# Shaping a minibinder against a bacteriocin transport accessory protein

Target, a bacteriocin transport accessory protein from Bacillota (possibly one domain of it): MKKIICFLLSILVLWGCSSTDTASKIQIQGIENINYEKLTQNLNSNVKFILYIGRPDCGDCQEFYPILEEYIENHEGSGIYYLNIKDFRDRAKAESATKEEKDFYDNLYKELHFDWTPTIHIISNGKFIKTYQYLDEDYIEIKDREKQKAKRQEFLDQFQVFMDDYFKEDL

Starting binder, 73 residues: MSLEEQLSAEAREKLHRRYRELAELYDDEGEEVREDRFARYARRALRENGLEPTIDNVEEIYRAARDYYESNQ

A model of the two together, with the target as the first chain:
Amino acid sequence: MKKIICFLLSILVLWGCSSTDTASKIQIQGIENINYEKLTQNLNSNVKFILYIGRPDCGDCQEFYPILEEYIENHEGSGIYYLNIKDFRDRAKAESATKEEKDFYDNLYKELHFDWTPTIHIISNGKFIKTYQYLDEDYIEIKDREKQKAKRQEFLDQFQVFMDDYFKEDL
Amino acid sequence: MSLEEQLSAEAREKLHRRYRELAELYDDEGEEVREDRFARYARRALRENGLEPTIDNVEEIYRAARDYYESNQ
Repeated sequence: MKKIICFLLSILVLWGCSSTDTASKIQIQGIENINYEKLTQNLNSNVKFILYIGRPDCGDCQEFYPILEEYIENHEGSGIYYLNIKDFRDRAKAESATKEEKDFYDNLYKELHFDWTPTIHIISNGKFIKTYQYLDEDYIEIKDREKQKAKRQEFLDQFQVFMDDYFKEDL
Repeated sequence: MSLEEQLSAEAREKLHRRYRELAELYDDEGEEVREDRFARYARRALRENGLEPTIDNVEEIYRAARDYYESNQ
């Protein structure tokens, strides 16, 4: 009985002493480019940050990027990492692309939990806790230009809420 | 069996429709941009059918959808 009780108390103490890390929020100024190596370091750290995944030759990114810039400019103290995937995609699509270059690009969307650009993630302690994507798969079904405009505005309103939750709340 | 034939009939029909919708909505964009916009639908269809959404598989699905569209003009 004494050995079982002492063993159970030791187990409880070990479980109770395991740290439940509260991720430290990284302060980012403006739209800051991040390379994949540094992104991986952050994903393996007890940190919290917000990440934009995009590329300048993506049509939806070209529409959305000025909206992101405007938010950052109008909200003092806000900032976001930018992973620009253009070079990874270009290398994977090249006729001379190696298997390793193709595999790297193919694994990016799996490892970073996205299926198109633009995508914004809030990441805490390596977990992808909230995601915003501009437009949805059904957007292209809309034939009426005024309804298209209204749908875009709905996504932009959702973007404001998403960013405010992170920068104005303790998300 | 071709990659497209490994998709469900519903997934193939949806991909053919998505291609048409992109071609009509973004009728002033070139083929490379259209393939880029189509890739998200191809990746989802591949994953939902238990297939790997690789860049090569996406390109094959795109070409099949383009060929279907051009054959039915």

The binder's first helix lay against target I140 and its acidic neighbours E137, D138 and E141. Helix 2 crossed the target loop bearing D115, W116 and T117 and reached target R55 and D60. Helix 3 met a helical target surface around K93, K102 and Y105.

All structures were computed, and each mutation's effect on binding was predicted rather than measured. Every variant was compared with the best design so far, called the parent sequence.

## 1. D36S and R40N

Together, D36S and R40N in helix 2 ranked better. Position 36 exchanged salt bridges with target R55 and R89 for hydrogen bonds to target R55 and the D57 backbone. Binder N40 gave up arginine's bridge to target D60 but still met target W116 and hydrogen-bonded to the T117 backbone. Short polar side chains may have suited these loops, though neither mutation was tested alone. Both were carried forward.

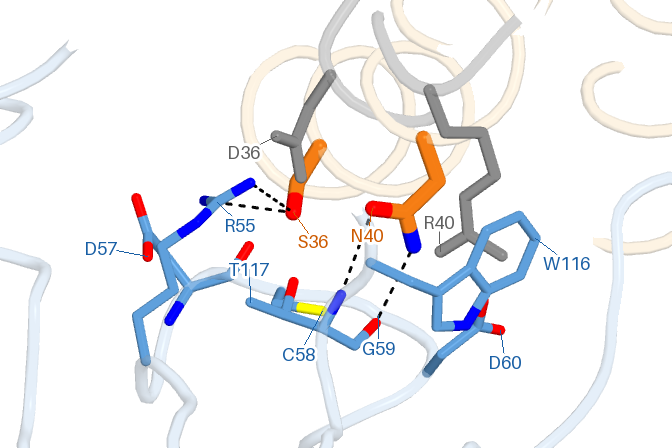
D36S and R40N near target R55, D57, W116 and T117, with old side chains gray, new ones orange and target residues blue. The close-ups each come from a single predicted structure, whose polar contacts are dashed; the discussion ignores those that don't recur across predictions.

## 2. N40Q and R43Q

The variant carrying N40Q and R43Q ranked far worse. Binder Q40 retained contact with target W116 and added a hydrogen bond to T117, while binder Q43 gained one to target Y109. Elsewhere, binder R44 lost its salt bridge to target E137. The contacts did not readily explain so large a decline.

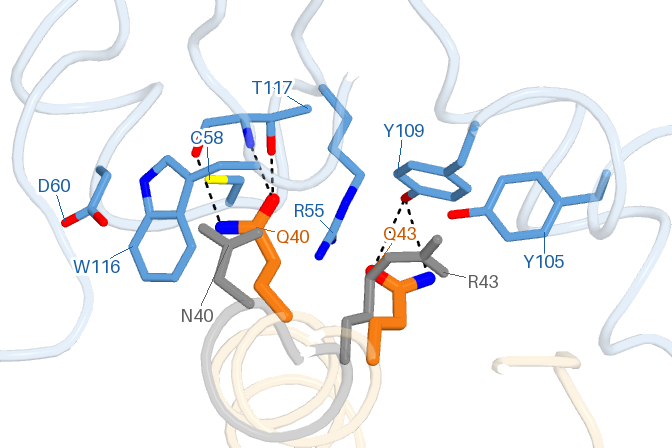
N40Q and R43Q beside target Y109, W116 and T117.

## 3. N40P

On its own, N40P ranked far worse. Asparagine had rested against target W116 and bonded to the T117 backbone, whereas proline could not be placed reliably. Proline has no hydrogen-bond donor and may also have distorted helix 2.

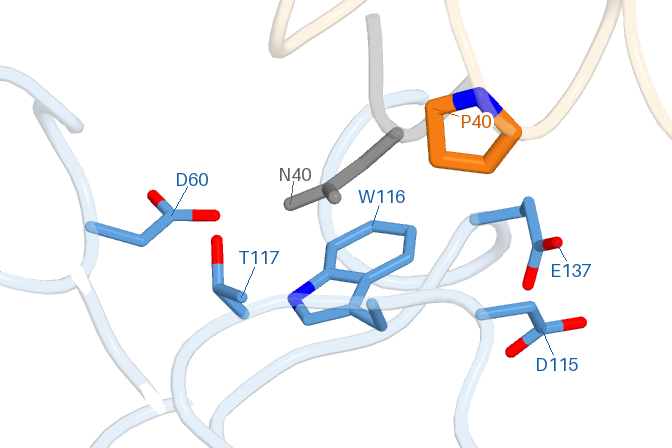
N40P with target D115, W116 and T117.

## 4. E21L

In helix 1, E21L ranked better and entered the parent sequence. Glutamate had only grazed target I140, but leucine settled against both I140 and E141. The gain probably came from covering nonpolar surface while removing a negative charge from an acidic neighbourhood.

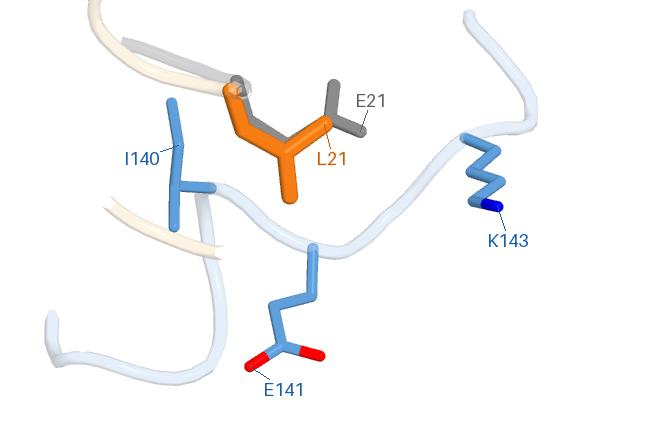
E21L beside target I140, E141 and K143.

## 5. E32D and N40M

Pairing E32D with N40M gave a variant that ranked far worse. Binder D32 gained a salt bridge to target R89 but remained near the like-charged target D57. Methionine touched target W116 and E137 without bonding to T117, and binder S36 lost its bond to the target D57 backbone. Poorer polar anchoring of helix 2 was a possible cause.

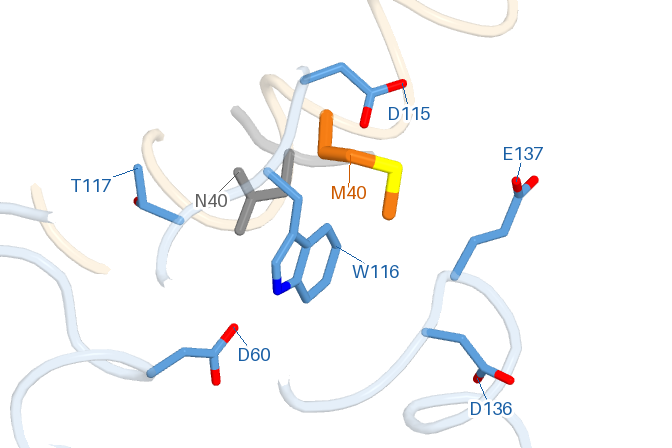
N40M among target W116, T117 and E137.

## 6. I55L

The helix 3 mutation I55L ranked about the same and was not retained. Leucine kept the contacts with target K93 and Y105 and the backbone hydrogen bond to target D106, while trading target K102 for A92. This surface apparently accepted either aliphatic shape.

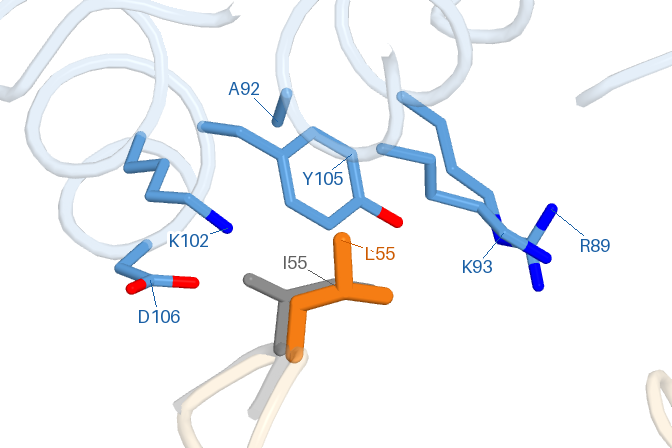
I55L near target A92, K93, K102 and Y105.

## 7. N40K and E52V

With N40K and the loop mutation E52V, the ranking was essentially unchanged, and neither was kept. Lysine stayed against target W116 and replaced the T117 hydrogen bond with a salt bridge to target D60. Valine lost the bridge to target K110. New charge pairs, including binder R43 with target D115, may have offset the losses.

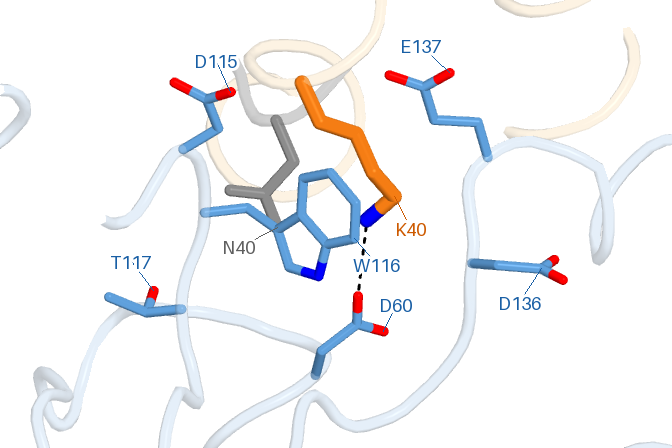
N40K with target D60, W116 and T117.

## 8. R44L

R44L in helix 2 ranked about level with the parent sequence, which remained in place. Arginine had formed salt bridges with target D115 and E137 and a hydrogen bond with target Q133; leucine simply leaned on target W116 and E137. Binder R43 and R18 took up bridges to those same acids, perhaps compensating.

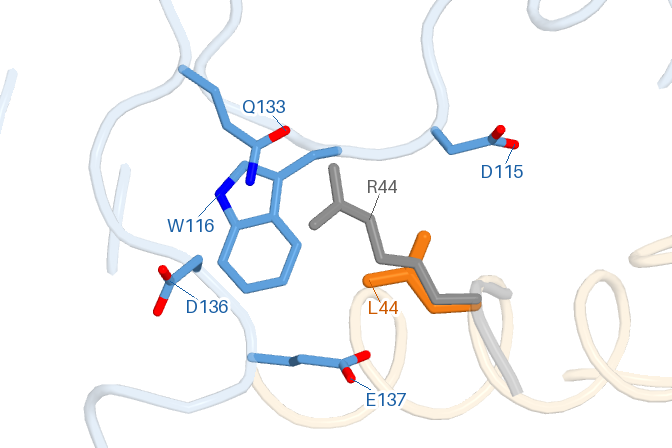
R44L among target D115, W116, Q133 and E137.

## 9. R17H, R18N, N40M and E48K

The combination of R17H, R18N, N40M and E48K ranked far worse. Replacing the helix 1 arginines removed salt bridges to target D138 and E141, and binder L22 and L25 lost touch with target I140. Binder M40 again lacked the bond to target T117, and binder K48 found no lasting partner. Helix 1 probably lost its hold, but N40M had appeared in a large decline before, so the arginines could not be singled out.

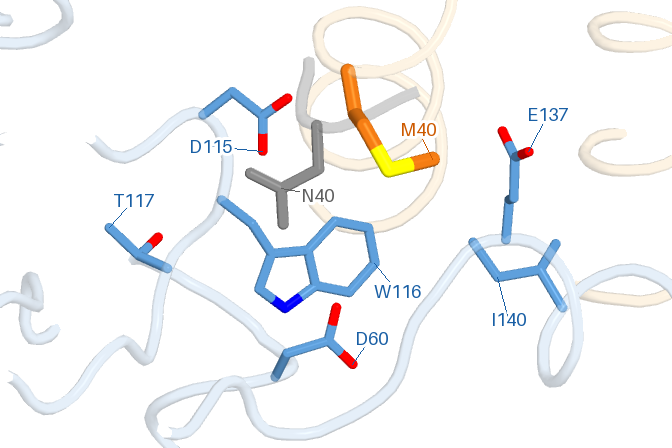
N40M near target W116, T117, E137 and I140.

## 10. S36Y, R43E, D56E and E59A

Introduced together, S36Y, R43E, D56E and E59A ranked far worse. In the parent sequence, S36 had bonded to the backbone of target D57 and G59, R43 had engaged target Y109 and D115, and D56 had paired with target K102; E59 had only brushed target K93. The variant's placement was too uncertain to assign contacts. Crowding by tyrosine, or repulsion between binder E43 and target D115, remained conjecture.

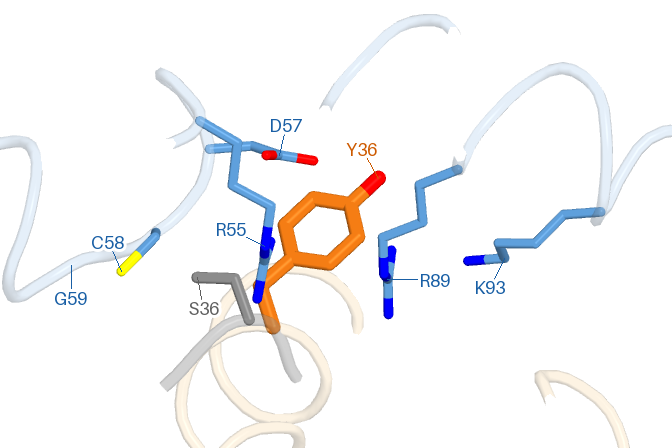
S36Y beside target R55, D57, C58 and G59.

## 11. R43K

R43K ranked much like the parent sequence and was set aside. Lysine lost arginine's hydrogen bonds to target Y109 and the D115 backbone, making only glancing contacts. Binder R47 and P53 came against target Y109 instead, which may have made up the difference.

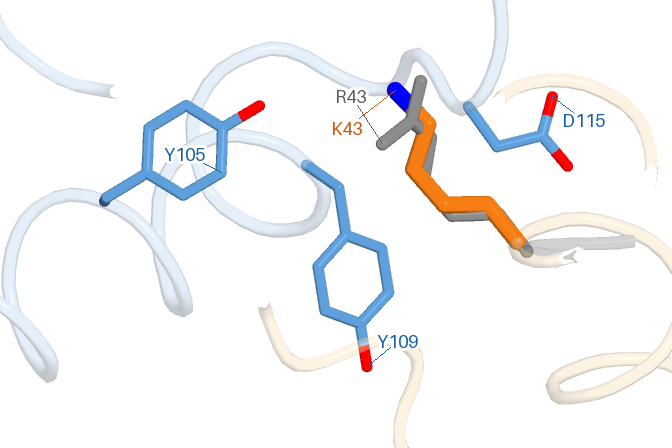
R43K with target Y105, Y109 and D115.

## 12. L21V and E35S

The ranking hardly moved with L21V and E35S, so the parent sequence stood. Valine still covered target I140, though it no longer reached E141. Serine surrendered the salt bridges to target R89 and K93, but binder E32, one helical turn away, took them over. The neighbouring glutamates seemed able to substitute for each other.

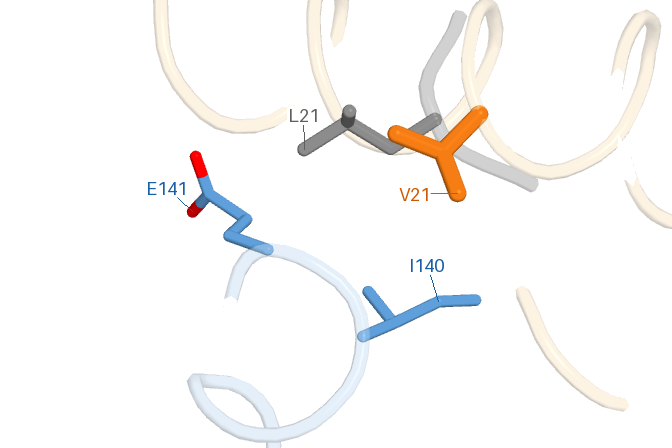
L21V beside target I140 and E141.

## 13. K14R, L25Q, V33I and E48A

A variant combining K14R, L25Q, V33I and E48A ranked better and became the parent sequence. In helix 1, Q25 preserved contact with target I140 and added hydrogen bonds to its backbone and to target Q148. In helix 2, I33 rested on target D57, which valine had only skimmed, and A48 removed a negative charge near target E137. Position 14 had no stable partner before or after. Hydrogen bonding, closer packing and reduced repulsion could each have contributed.

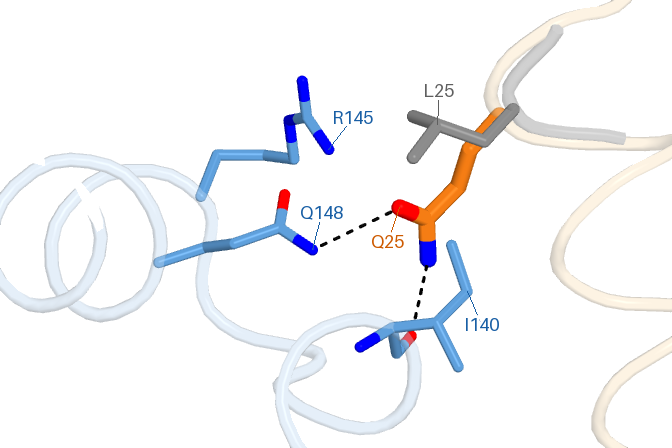
L25Q near target I140, R145 and Q148.

## 14. N40T and E59I

N40T together with E59I ranked far worse. Threonine remained against target W116 but lost the T117 backbone bond, while isoleucine in helix 3 gained contact with target K93. The missing bond, with no salt bridge in its place, may have mattered, although the two mutations were not separated.

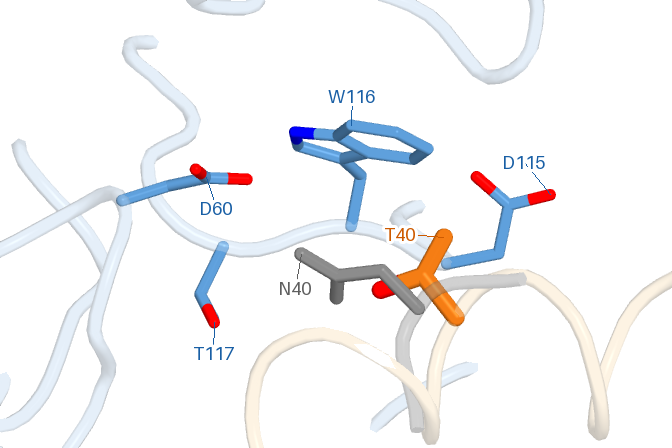
N40T with target D60, W116 and T117.

## 15. Q25L, S36E, N40R and A48R

The set Q25L, S36E, N40R and A48R ranked worse. Binder E36, R40 and R48 formed salt bridges with target R55, D60 and E137, respectively. However, position 25 lost its hydrogen bonds, and positions 36 and 40 lost theirs to the backbone of target D57 and T117. Exposed charge pairs compete with water and may not have repaid these losses.

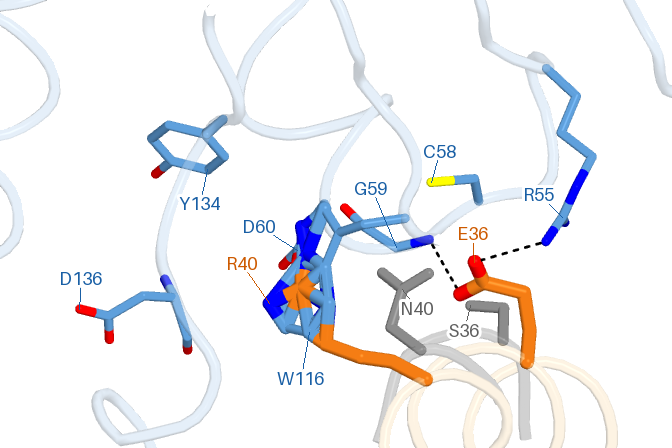
S36E and N40R among target R55, C58, G59, D60 and W116.

## The resulting design and what the target favors

Variant 13 was the overall best. Carrying K14R, E21L, L25Q, V33I, D36S, R40N and E48A, it ranked far better than the starting binder, and its interface was predicted with confidence.

Final sequence: MSLEEQLSAEARERLHRRYRLLAEQYDDEGEEIRESRFANYARRALRANGLEPTIDNVEEIYRAARDYYESNQ

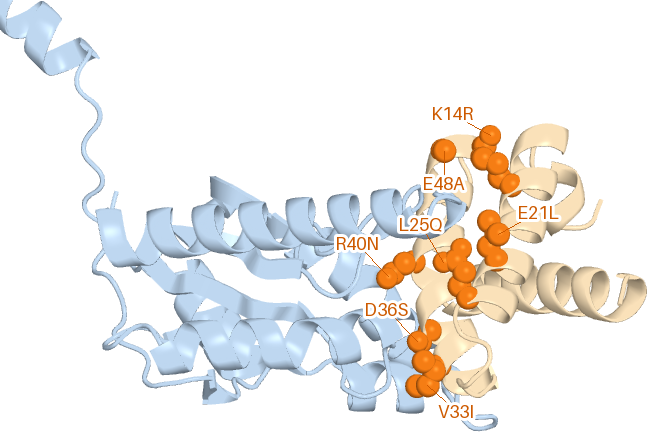
The final complex, with the target pale blue, the binder pale orange and side chains that differ from the start as orange spheres.

On helix 1, the predictions favored surrounding target I140 with nonpolar surface. Leucine at binder position 21 was the only improvement isolated by a single mutation, and valine appeared tolerable there. Binder Q25 added hydrogen bonds at the edge of this patch, while binder R17 and R18 matched the adjoining target acids.

On helix 2, they favored compact polar residues that reached the target backbone: S36 for target D57 and G59, and N40 for target T117, beside W116. The T117 bond was not the whole explanation, since a glutamine variant kept it and fell, while a lysine variant lost it and held level. The preferred design also had isoleucine at position 33 and no charge at 48. Binder positions 43 and 44 were more permissive, accepting lysine and leucine respectively, and position 55 in helix 3 took isoleucine or leucine.

The predictions argued against proline at position 40 and, from combined mutations only, against glutamine, methionine, threonine or arginine there, bulky or acidic residues at 36, and removal of binder R17 and R18. Overall, they favored close nonpolar fit and well-placed hydrogen bonds over simply adding salt bridges.